Q: How does an antibody grip a helical surface where aspartates, arginines and a lysine lie among alanines and leucines? Charged groups need partners when they lose their water, while nonpolar ones prefer to be covered. The target here is a LuxR family transcriptional regulator from Actinomycetes, possibly a single domain of it, and the binder is an antibody Fv.

Target sequence: MGPDARLDRLTDRESAVLALVAAGRSNPAIARELHVSLSAVEKHVNAIFQKLELQPGPDTHRRVAASVAYLRDRP

Starting design: VH: EVQLVQSGAEVKKPGESLKISCKGSGYNFTMLRIGWVRQMPGKGLEWMGIIHPFSSRRRYSPSFQGQVTISADKSITTAYLQWSSLKASDTAMYYCARTLDHSGFAYWGQGTLVTVSS VL: DIVMTQTPLSSPVTLGQPASISCRSSQSLLNTFGKNRLSWLQQRPGQPPRLLIYDASKRFSGVPDRFSGSGAGTDFTLKISRVEAEDVGVYYCMQGRQVPSTFGGGTKVEIK

Predicted complex (target, then binder):
């Protein structure tokens, strides 16, 4: 399974959150734009990392990796 | 309350173009996917495709890829299904439906009957 | 594509008696989060489809508790504990596990 196929694992709301992450928005800004709590955004972001198989570690920046995956998946 | 209101019935001739609409209200239109489903007279349901209105990312069933265009206009909370050249075999009921966020179609439009005949 | 097979094609039922509809998928509908991505829809005569059950067993809002869903993996069942006149129509299973989503062929429930 290629990296771009993993985006199909996201819920509709997670896809909207990832689009804003890829647009460079902070979690508080995403919460304000989507009219949800900051903790809900944090849960969505963590679910995105899990579904895209992005592991925490010193050699990776998961938010950047998720943004690259989103931007490379041409709509 | 969530509503999907579709455009009215259409009677067309083969070769004509058509664009039917599905206006969503009662929820954040851009956040949740809208799908299109065909039901030929006396037949079952066929999944045609789906669009995420925020990103405009769309996916089609292989049977409908290249046969129709699915689109959305966020500014008027409306999704569209479009043919460039109708065939008599396109005669069917067409439904739009909104997801329950991940799978399943929780909310359905009333349907648009499209009749294509000479 | 995941093929969805429903049985029976037609289910004539006496009012007040139970009905049971089977749906089998060609591949497991269980996702990596432990959810079976199977829904049941009802289409009454002349009406659009309506969601009854999602995630195999969860009743959607406003659906009477005489409707229940069960099953996992590749085998799923919709049960109506006591059929009422308003339950006449065609019932479809639908998988949401992979794109494209696919429907079963439908089961017609009718009063005999």
């Amino acid at each position: 399974m290629g990296p771009d196929a993993r985006l199909d694992r996201l819920t509709d709301r997670e896809s909207a959150v990832l689009a804003l992450v890829a647009a460079g928005r902070s979690n508080p800004a995403i919460a304000r734009e989507l009219h949800v709590s900051l903790s809900a955004v944090e849960k969505h972001v963590n679910a995105i990392f899990q579904k895209l198989e992005l592991q925490p570690g010193p050699d990776t920046h998961r938010r950047v990796a998720a943004s690259v995956a989103y931007l490379r998946d041409r709509p | 309350e969530v509503q999907l209101v579709q455009s009215g019935a259409e009677v067309k001739k083969p070769g004509e173009s058509l664009k039917i609409s599905c206006k969503g209200s009662g929820y954040n239109f851009t956040m949740l996917r809208i799908g299109w489903v065909r039901q030929m007279p006396g037949k079952g349901l066929e999944w045609m495709g789906i669009i995420h209105p925020f990103s405009s990312r769309r996916r089609y069933s292989p049977s409908f890829q290249g046969q129709v265009t699915i689109s959305a206009d966020k500014s008027i909370t409306t999704a569209y299904l479009q043919w460039s050249s109708l065939k008599a075999s396109d005669t069917a009921m067409y439904y739009c439906a909104r997801t329950l966020d991940h799978s399943g179609f929780a909310y359905w439009g009333q349907g648009t009957l499209v009749t294509v005949s000479s | 594509d995941i093929v969805m097979t429903q049985t029976p094609l037609s289910s004539p039922v006496t009012l007040g008696q139970p009905a049971s509809i089977s749906c089998r998928s060609s591949q497991s509908l269980l996702n990596t989060f432990g959810k079976n991505r199977l829904s049941w829809l009802q289409q009454r005569p002349g009406q659009p489809p309506r969601l009854l059950i999602y995630d195999a067993s969860k009743r959607f809002s406003g659906v009477p508790d005489r409707f229940s869903g069960s099953g996992a993996g590749t085998d799923f069942t919709l049960k109506i504990s006591r059929v009422e006149a308003e339950d006449v129509g065609v019932y479809y299973c639908m998988q949401g596990r992979q794109v494209p989503s696919t429907f079963g062929g439908g089961t017609k429930v009718e009063i005999k």

A: Comparing variants shows which pairings matter. Every structure and change in binding here comes from a computer model's assessment of predicted interfaces, not from measurement. Each variant is judged against the baseline, the best design so far. Binder residues are labelled VH or VL, and numbering runs sequentially along each chain rather than by an antibody scheme.

Q: What happens with three VH swaps together: R to Y at position 33, S to T at position 56 and T to H at position 99?

A: The variant ranks lower, so the start remains the baseline. There, VH R33 holds target D12 through a salt bridge, packing and a backbone hydrogen bond, and VH T99 hydrogen-bonds to the same aspartate. VH S56 only grazes target P75. The variant has no reliable predicted placement. Disturbing the partners of target D12 is a plausible cause, but the swaps cannot be separated.

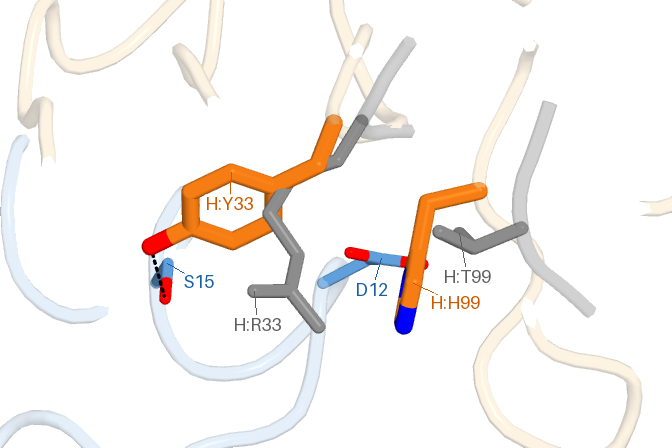
VH R to Y at position 33 and T to H at position 99 near target D12 and S15, with old side chains gray, new ones orange and target residues blue. These views use one predicted model apiece and draw its polar contacts as dashes; the text follows the consensus of the predictions, so the two can differ.

Q: What about R to Y at position 97 of VL?

A: Computed binding goes up, and the swap is kept. Neither side chain at this CDR-L3 position touches the target consistently in this comparison, so the contacts do not explain the gain.

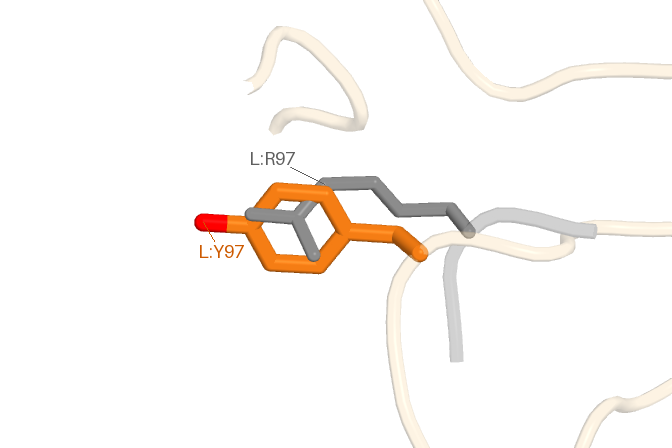
VL R to Y at position 97, with no target residue near enough to draw.

Q: And H to M at position 52 of VH?

A: The calculation strongly disfavors it, and the histidine stays. VH H52, in CDR-H2, hydrogen-bonds to the backbone of target D12 and rests against target D12 and A16. With methionine, the complex cannot be modelled with confidence. A flexible thioether probably cannot replace a ring that offers both a flat face and a directed hydrogen bond.

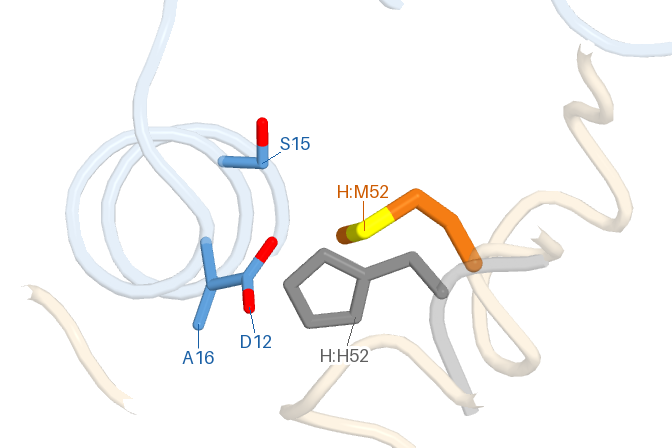
VH H to M at position 52, beside target D12, S15 and A16.

Q: How does F to L at position 33 of VL fare?

A: It ranks about the same, so the baseline keeps phenylalanine. Both residues lie against target K51 from CDR-L1. Lysine has a long hydrocarbon stem, and covering it apparently does not require an aromatic ring.

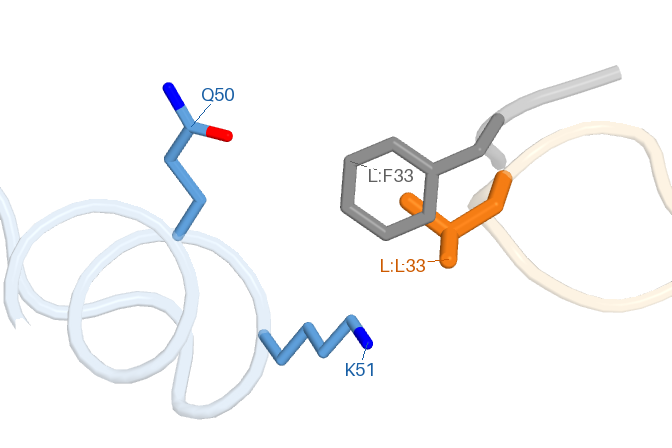
VL F to L at position 33, beside target Q50 and K51.

Q: In the same loop, what does N to D at position 31 of VL do?

A: This variant ranks higher and becomes the baseline. The swap adds a negative charge with little change in shape, but neither residue has a stable target contact. Elsewhere, VH R57 regains the packing against target D73 seen at the start, though nothing clearly links that to the swap.

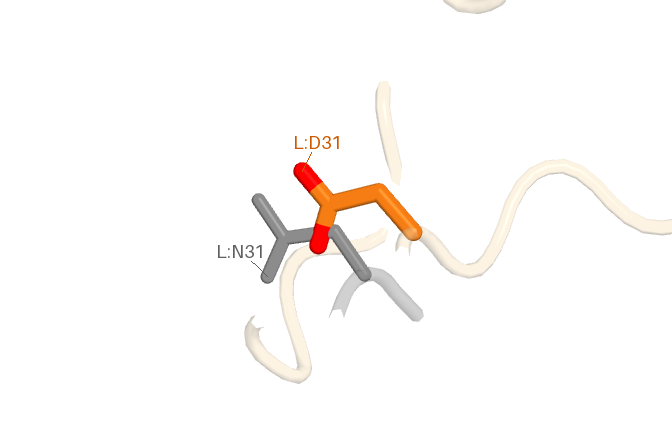
VL N to D at position 31, with no target residue close enough to show.

Q: What about R to L at position 59 of VH?

A: Computed binding goes down sharply, and the swap is dropped. VH R59, in CDR-H2, forms a salt bridge with target D8, whereas the leucine variant yields no dependable pose. Leucine is shorter and uncharged, so losing that charge pairing is the likely cost.

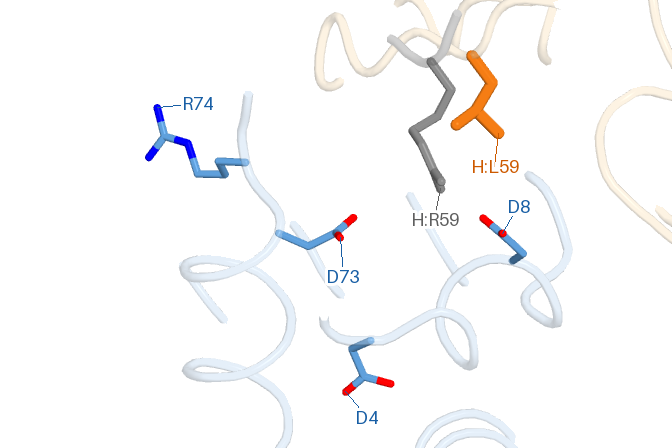
VH R to L at position 59, with target D4, D8, D73 and R74.

Q: Suppose VH takes H to N at position 52 and D to P at position 101, while VL takes V to Y at position 99?

A: That ranks far lower, leaving the baseline unchanged. Before the swaps, VH H52 bonds to the backbone of target D12, VH D101 in CDR-H3 bonds to the backbones of target D12 and R13, and VL V99 sits against target D8. The new arrangement is too uncertain to read. Proline lacks a backbone NH and asparagine is shorter than histidine, so either could upset these bonds, and the bulkier tyrosine may also contribute.

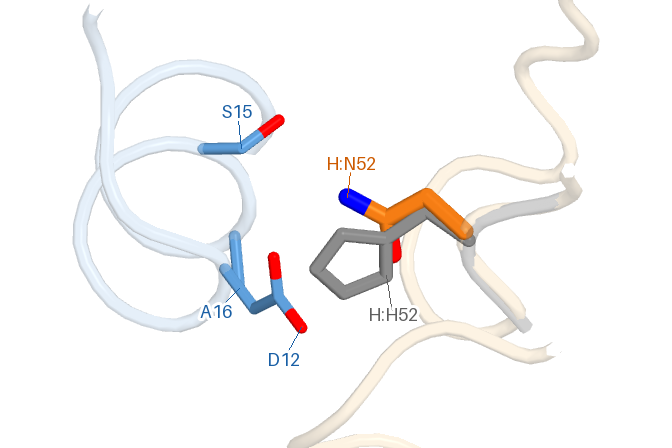
VH H to N at position 52 near target D12, S15 and A16, with the variant laid onto the baseline's pose.

Q: What comes of two VL swaps, F to I at position 33 and S to Y at position 101?

A: The pair is favored by the calculation, and both carry forward. VL I33 only brushes target K51, which the phenylalanine packs against. At VL position 101, in CDR-L3, neither residue holds a target contact. The contacts leave the gain unexplained, and neither swap can claim it alone.

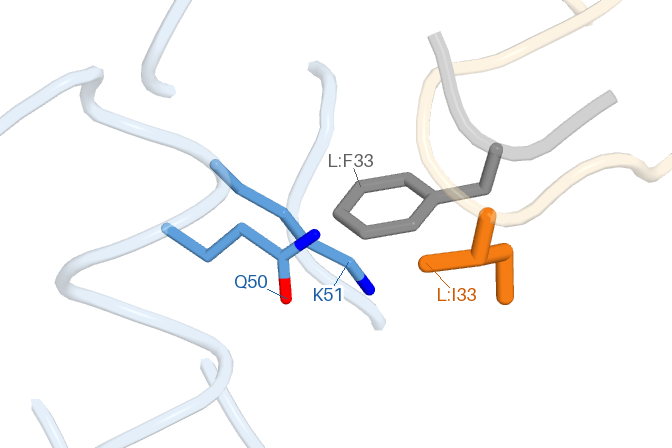
VL F to I at position 33, beside target Q50 and K51.

Q: In VH, what about R to K at position 33, T to V at position 99 and D to F at position 101?

A: Computed binding goes far down, and none is kept. All three original residues hydrogen-bond to target D12, and salt bridges join VH R33 to target D12 and VH D101 to target R13. No trustworthy pose emerges for the variant. Lysine retains the charge, but valine has no hydroxyl and phenylalanine no carboxylate, so together the swaps probably strip too much from this polar network.

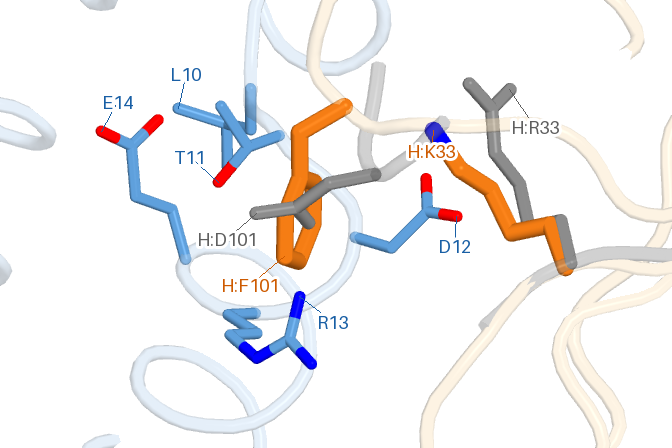
VH D to F at position 101 and R to K at position 33, overlaid on the baseline's pose beside target L10 through E14.

Q: How about L to H at position 32 and R to I at position 58 of VH, with R to L at position 37 of VL?

A: The combination ranks higher and is the new baseline. In CDR-H1, VH L32 merely leans on target D12, whereas VH H32 hydrogen-bonds to it. VH position 58 loses a faint touch on target P75, and VL position 37 has no consistent contact either way.

Other contacts shift too. VH R57 leaves target Y70 and gains a salt bridge with target D8, packing on target L7 and a hydrogen bond to the backbone of target D4. VH R33 loses its backbone hydrogen bond to target D12. Better pairing with the aspartates may explain the gain, but no single swap is isolated.

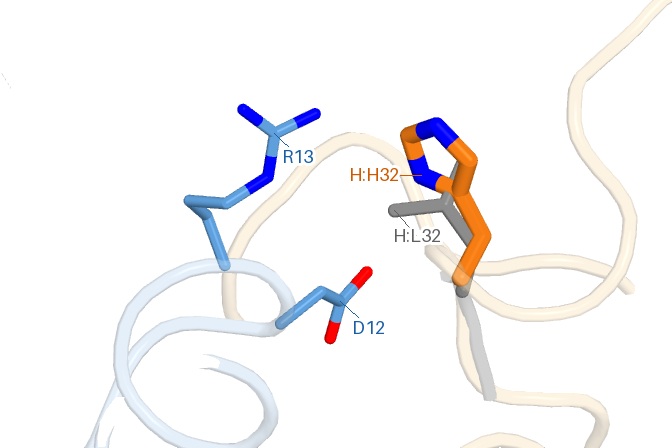
VH L to H at position 32, beside target D12 and R13.

Q: What if VH has H to N at position 52 and D to A at position 101, and VL has F to H at position 60?

A: The calculation heavily disfavors this variant, so the baseline stands. VH H52 bonds to the backbone of target D12 and packs against target D12 and S15. VH D101 pairs backbone to backbone with that aspartate, and VL F60 has no regular target contact. The variant cannot be placed reliably. Alanine can still make a backbone bond, which casts suspicion on the loss of VH H52, in line with the methionine result.

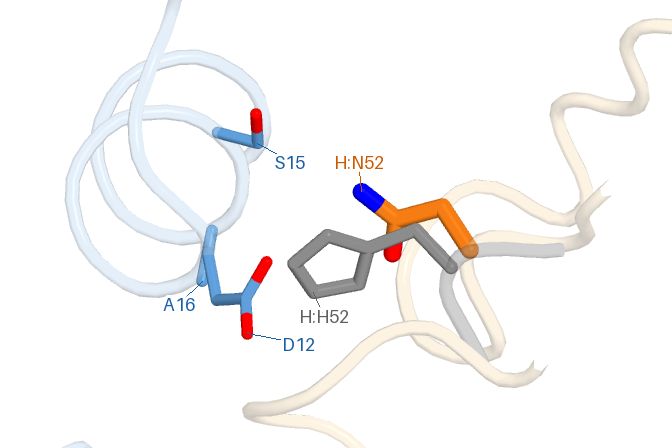
VH H to N at position 52, superimposed on the baseline's pose near target D12, S15 and A16.

Q: And R to Q at position 33 and R to K at position 57 of VH, plus V to I at position 99 of VL?

A: Computed binding goes down, and the swaps are set aside. VH Q33 hydrogen-bonds to target D12 but loses the salt bridge. VH K57 keeps a salt bridge with target D73 and lies against target Y70, giving up target D4, L7 and D8. VL I99 still rests on target D8 and adds a backbone hydrogen bond. Further contacts appear, including a salt bridge from VH R59 to target D73, but they seemingly fail to make up for the arginines.

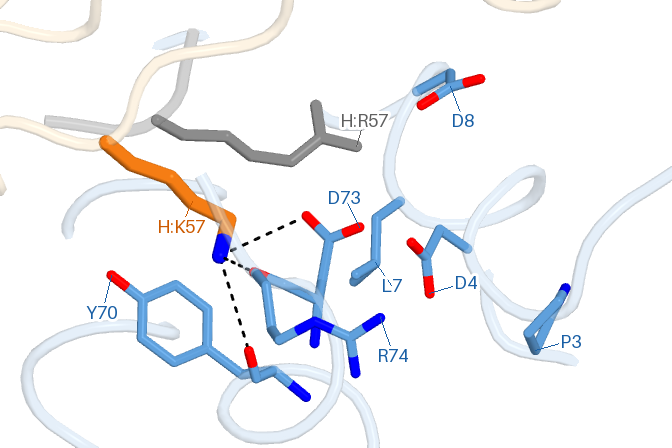
VH R to K at position 57, among target residues including D4, L7, D8, Y70 and D73.

Q: What about H to L at position 32 of VH, with L to F at position 37 of VL?

A: It ranks lower, and the baseline holds. VH position 32 goes back from hydrogen-bonding with target D12 to simple packing, while VL F37 reaches target R9. VH R57 loses target D4 and L7. VH R33 and VH D101 gain hydrogen bonds to target D12, but VH D101 also brings its negative charge close to that aspartate. Either swap could be responsible.

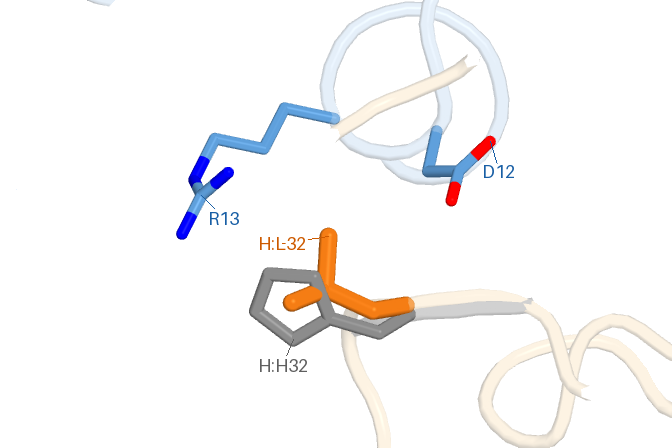
VH H to L at position 32, beside target D12 and R13.

Q: How does VH respond to H to R at position 32, F to Y at position 54 and R to N at position 57?

A: This variant ranks much lower and is not kept. VH R32 touches target D12 without the histidine's hydrogen bond. VH Y54 still covers target A16, L20 and L34 and bonds to target E33, but loses target A19. VH N57 only skims target Y70 and R74, with no salt bridges to target D8 and D73. That loss of charge pairing is a likely contributor, though its share is unknown.

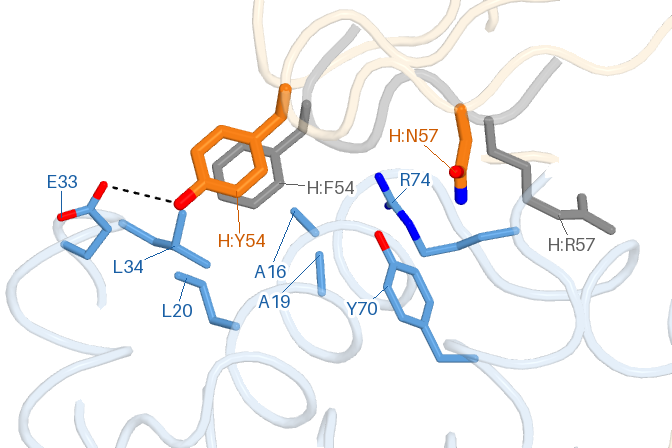
VH F to Y at position 54 and R to N at position 57, with target A16, A19, L20, E33, L34, Y70 and R74.

Q: What does L to F at position 37 of VL do alone?

A: It is disfavored by the calculation, so leucine stays. The phenylalanine, in CDR-L1, adds packing against target R9. However, VH R57 loses its bond to the backbone of target D4, and VH D101 sits near the like charge of target D12. The larger ring may shift the fit unfavorably. Since this swap hurts alone, the earlier paired variant does not establish the value of VH H32.

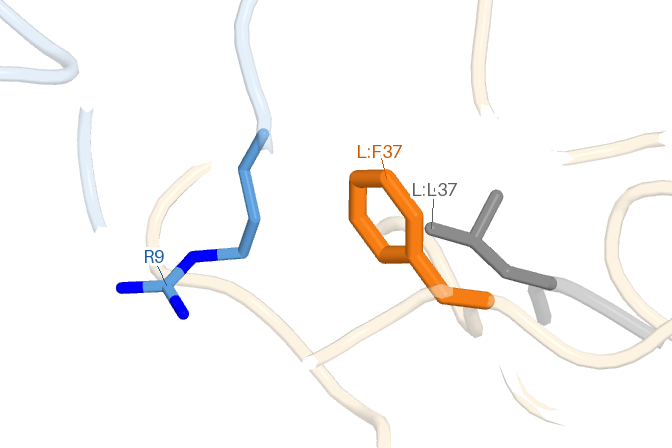
VL L to F at position 37, beside target R9.

Q: Which design is best overall?

A: The current baseline, which ranks far higher than the start and has a confidently predicted interface. It carries VH H32 and I58, and VL D31, I33, L37, Y97 and Y101. In its model, VL I33 rests against target K51, and VL Y97 meets target R9 through packing and a backbone hydrogen bond.

Final design: VH: EVQLVQSGAEVKKPGESLKISCKGSGYNFTMHRIGWVRQMPGKGLEWMGIIHPFSSRIRYSPSFQGQVTISADKSITTAYLQWSSLKASDTAMYYCARTLDHSGFAYWGQGTLVTVSS VL: DIVMTQTPLSSPVTLGQPASISCRSSQSLLDTIGKNLLSWLQQRPGQPPRLLIYDASKRFSGVPDRFSGSGAGTDFTLKISRVEAEDVGVYYCMQGYQVPYTFGGGTKVEIK

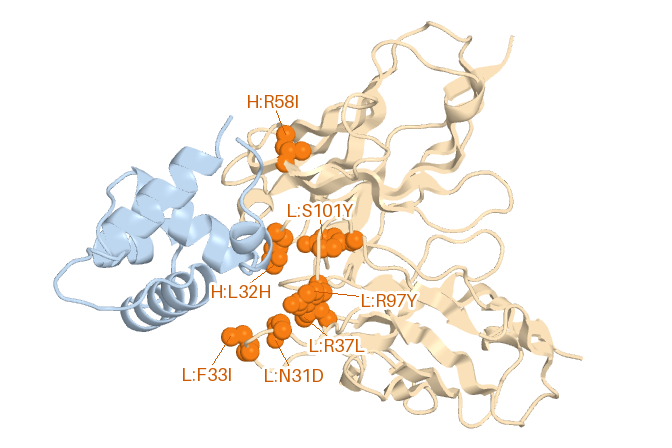
The whole final complex, with the target pale blue, the binder pale orange and side chains that differ from the start as orange spheres.

Q: What does this target want from a binder?

A: The predictions favor polar partners around target D12: a salt bridge from VH R33, and hydrogen bonds from VH H52, H32 and T99 and the backbone of VH D101. They also favor long, positive side chains at VH R57 and R59, facing the acidic patch of target D8 and D73. Single swaps support VH H52 and R59, while the evidence for the others comes from combined swaps.

Nonpolar residues complete the modelled interface. VH F54 and M31 cover the patch formed by target A16, A19, L20 and L34, and VL position 33 accepts more than one hydrophobic side chain beside target K51. The predictions argue against removing charge or hydrogen-bonding groups from the aspartates' partners, and against enlarging VL L37 to phenylalanine. An added contact does not guarantee better computed binding, and some favored swaps show no direct contact at all.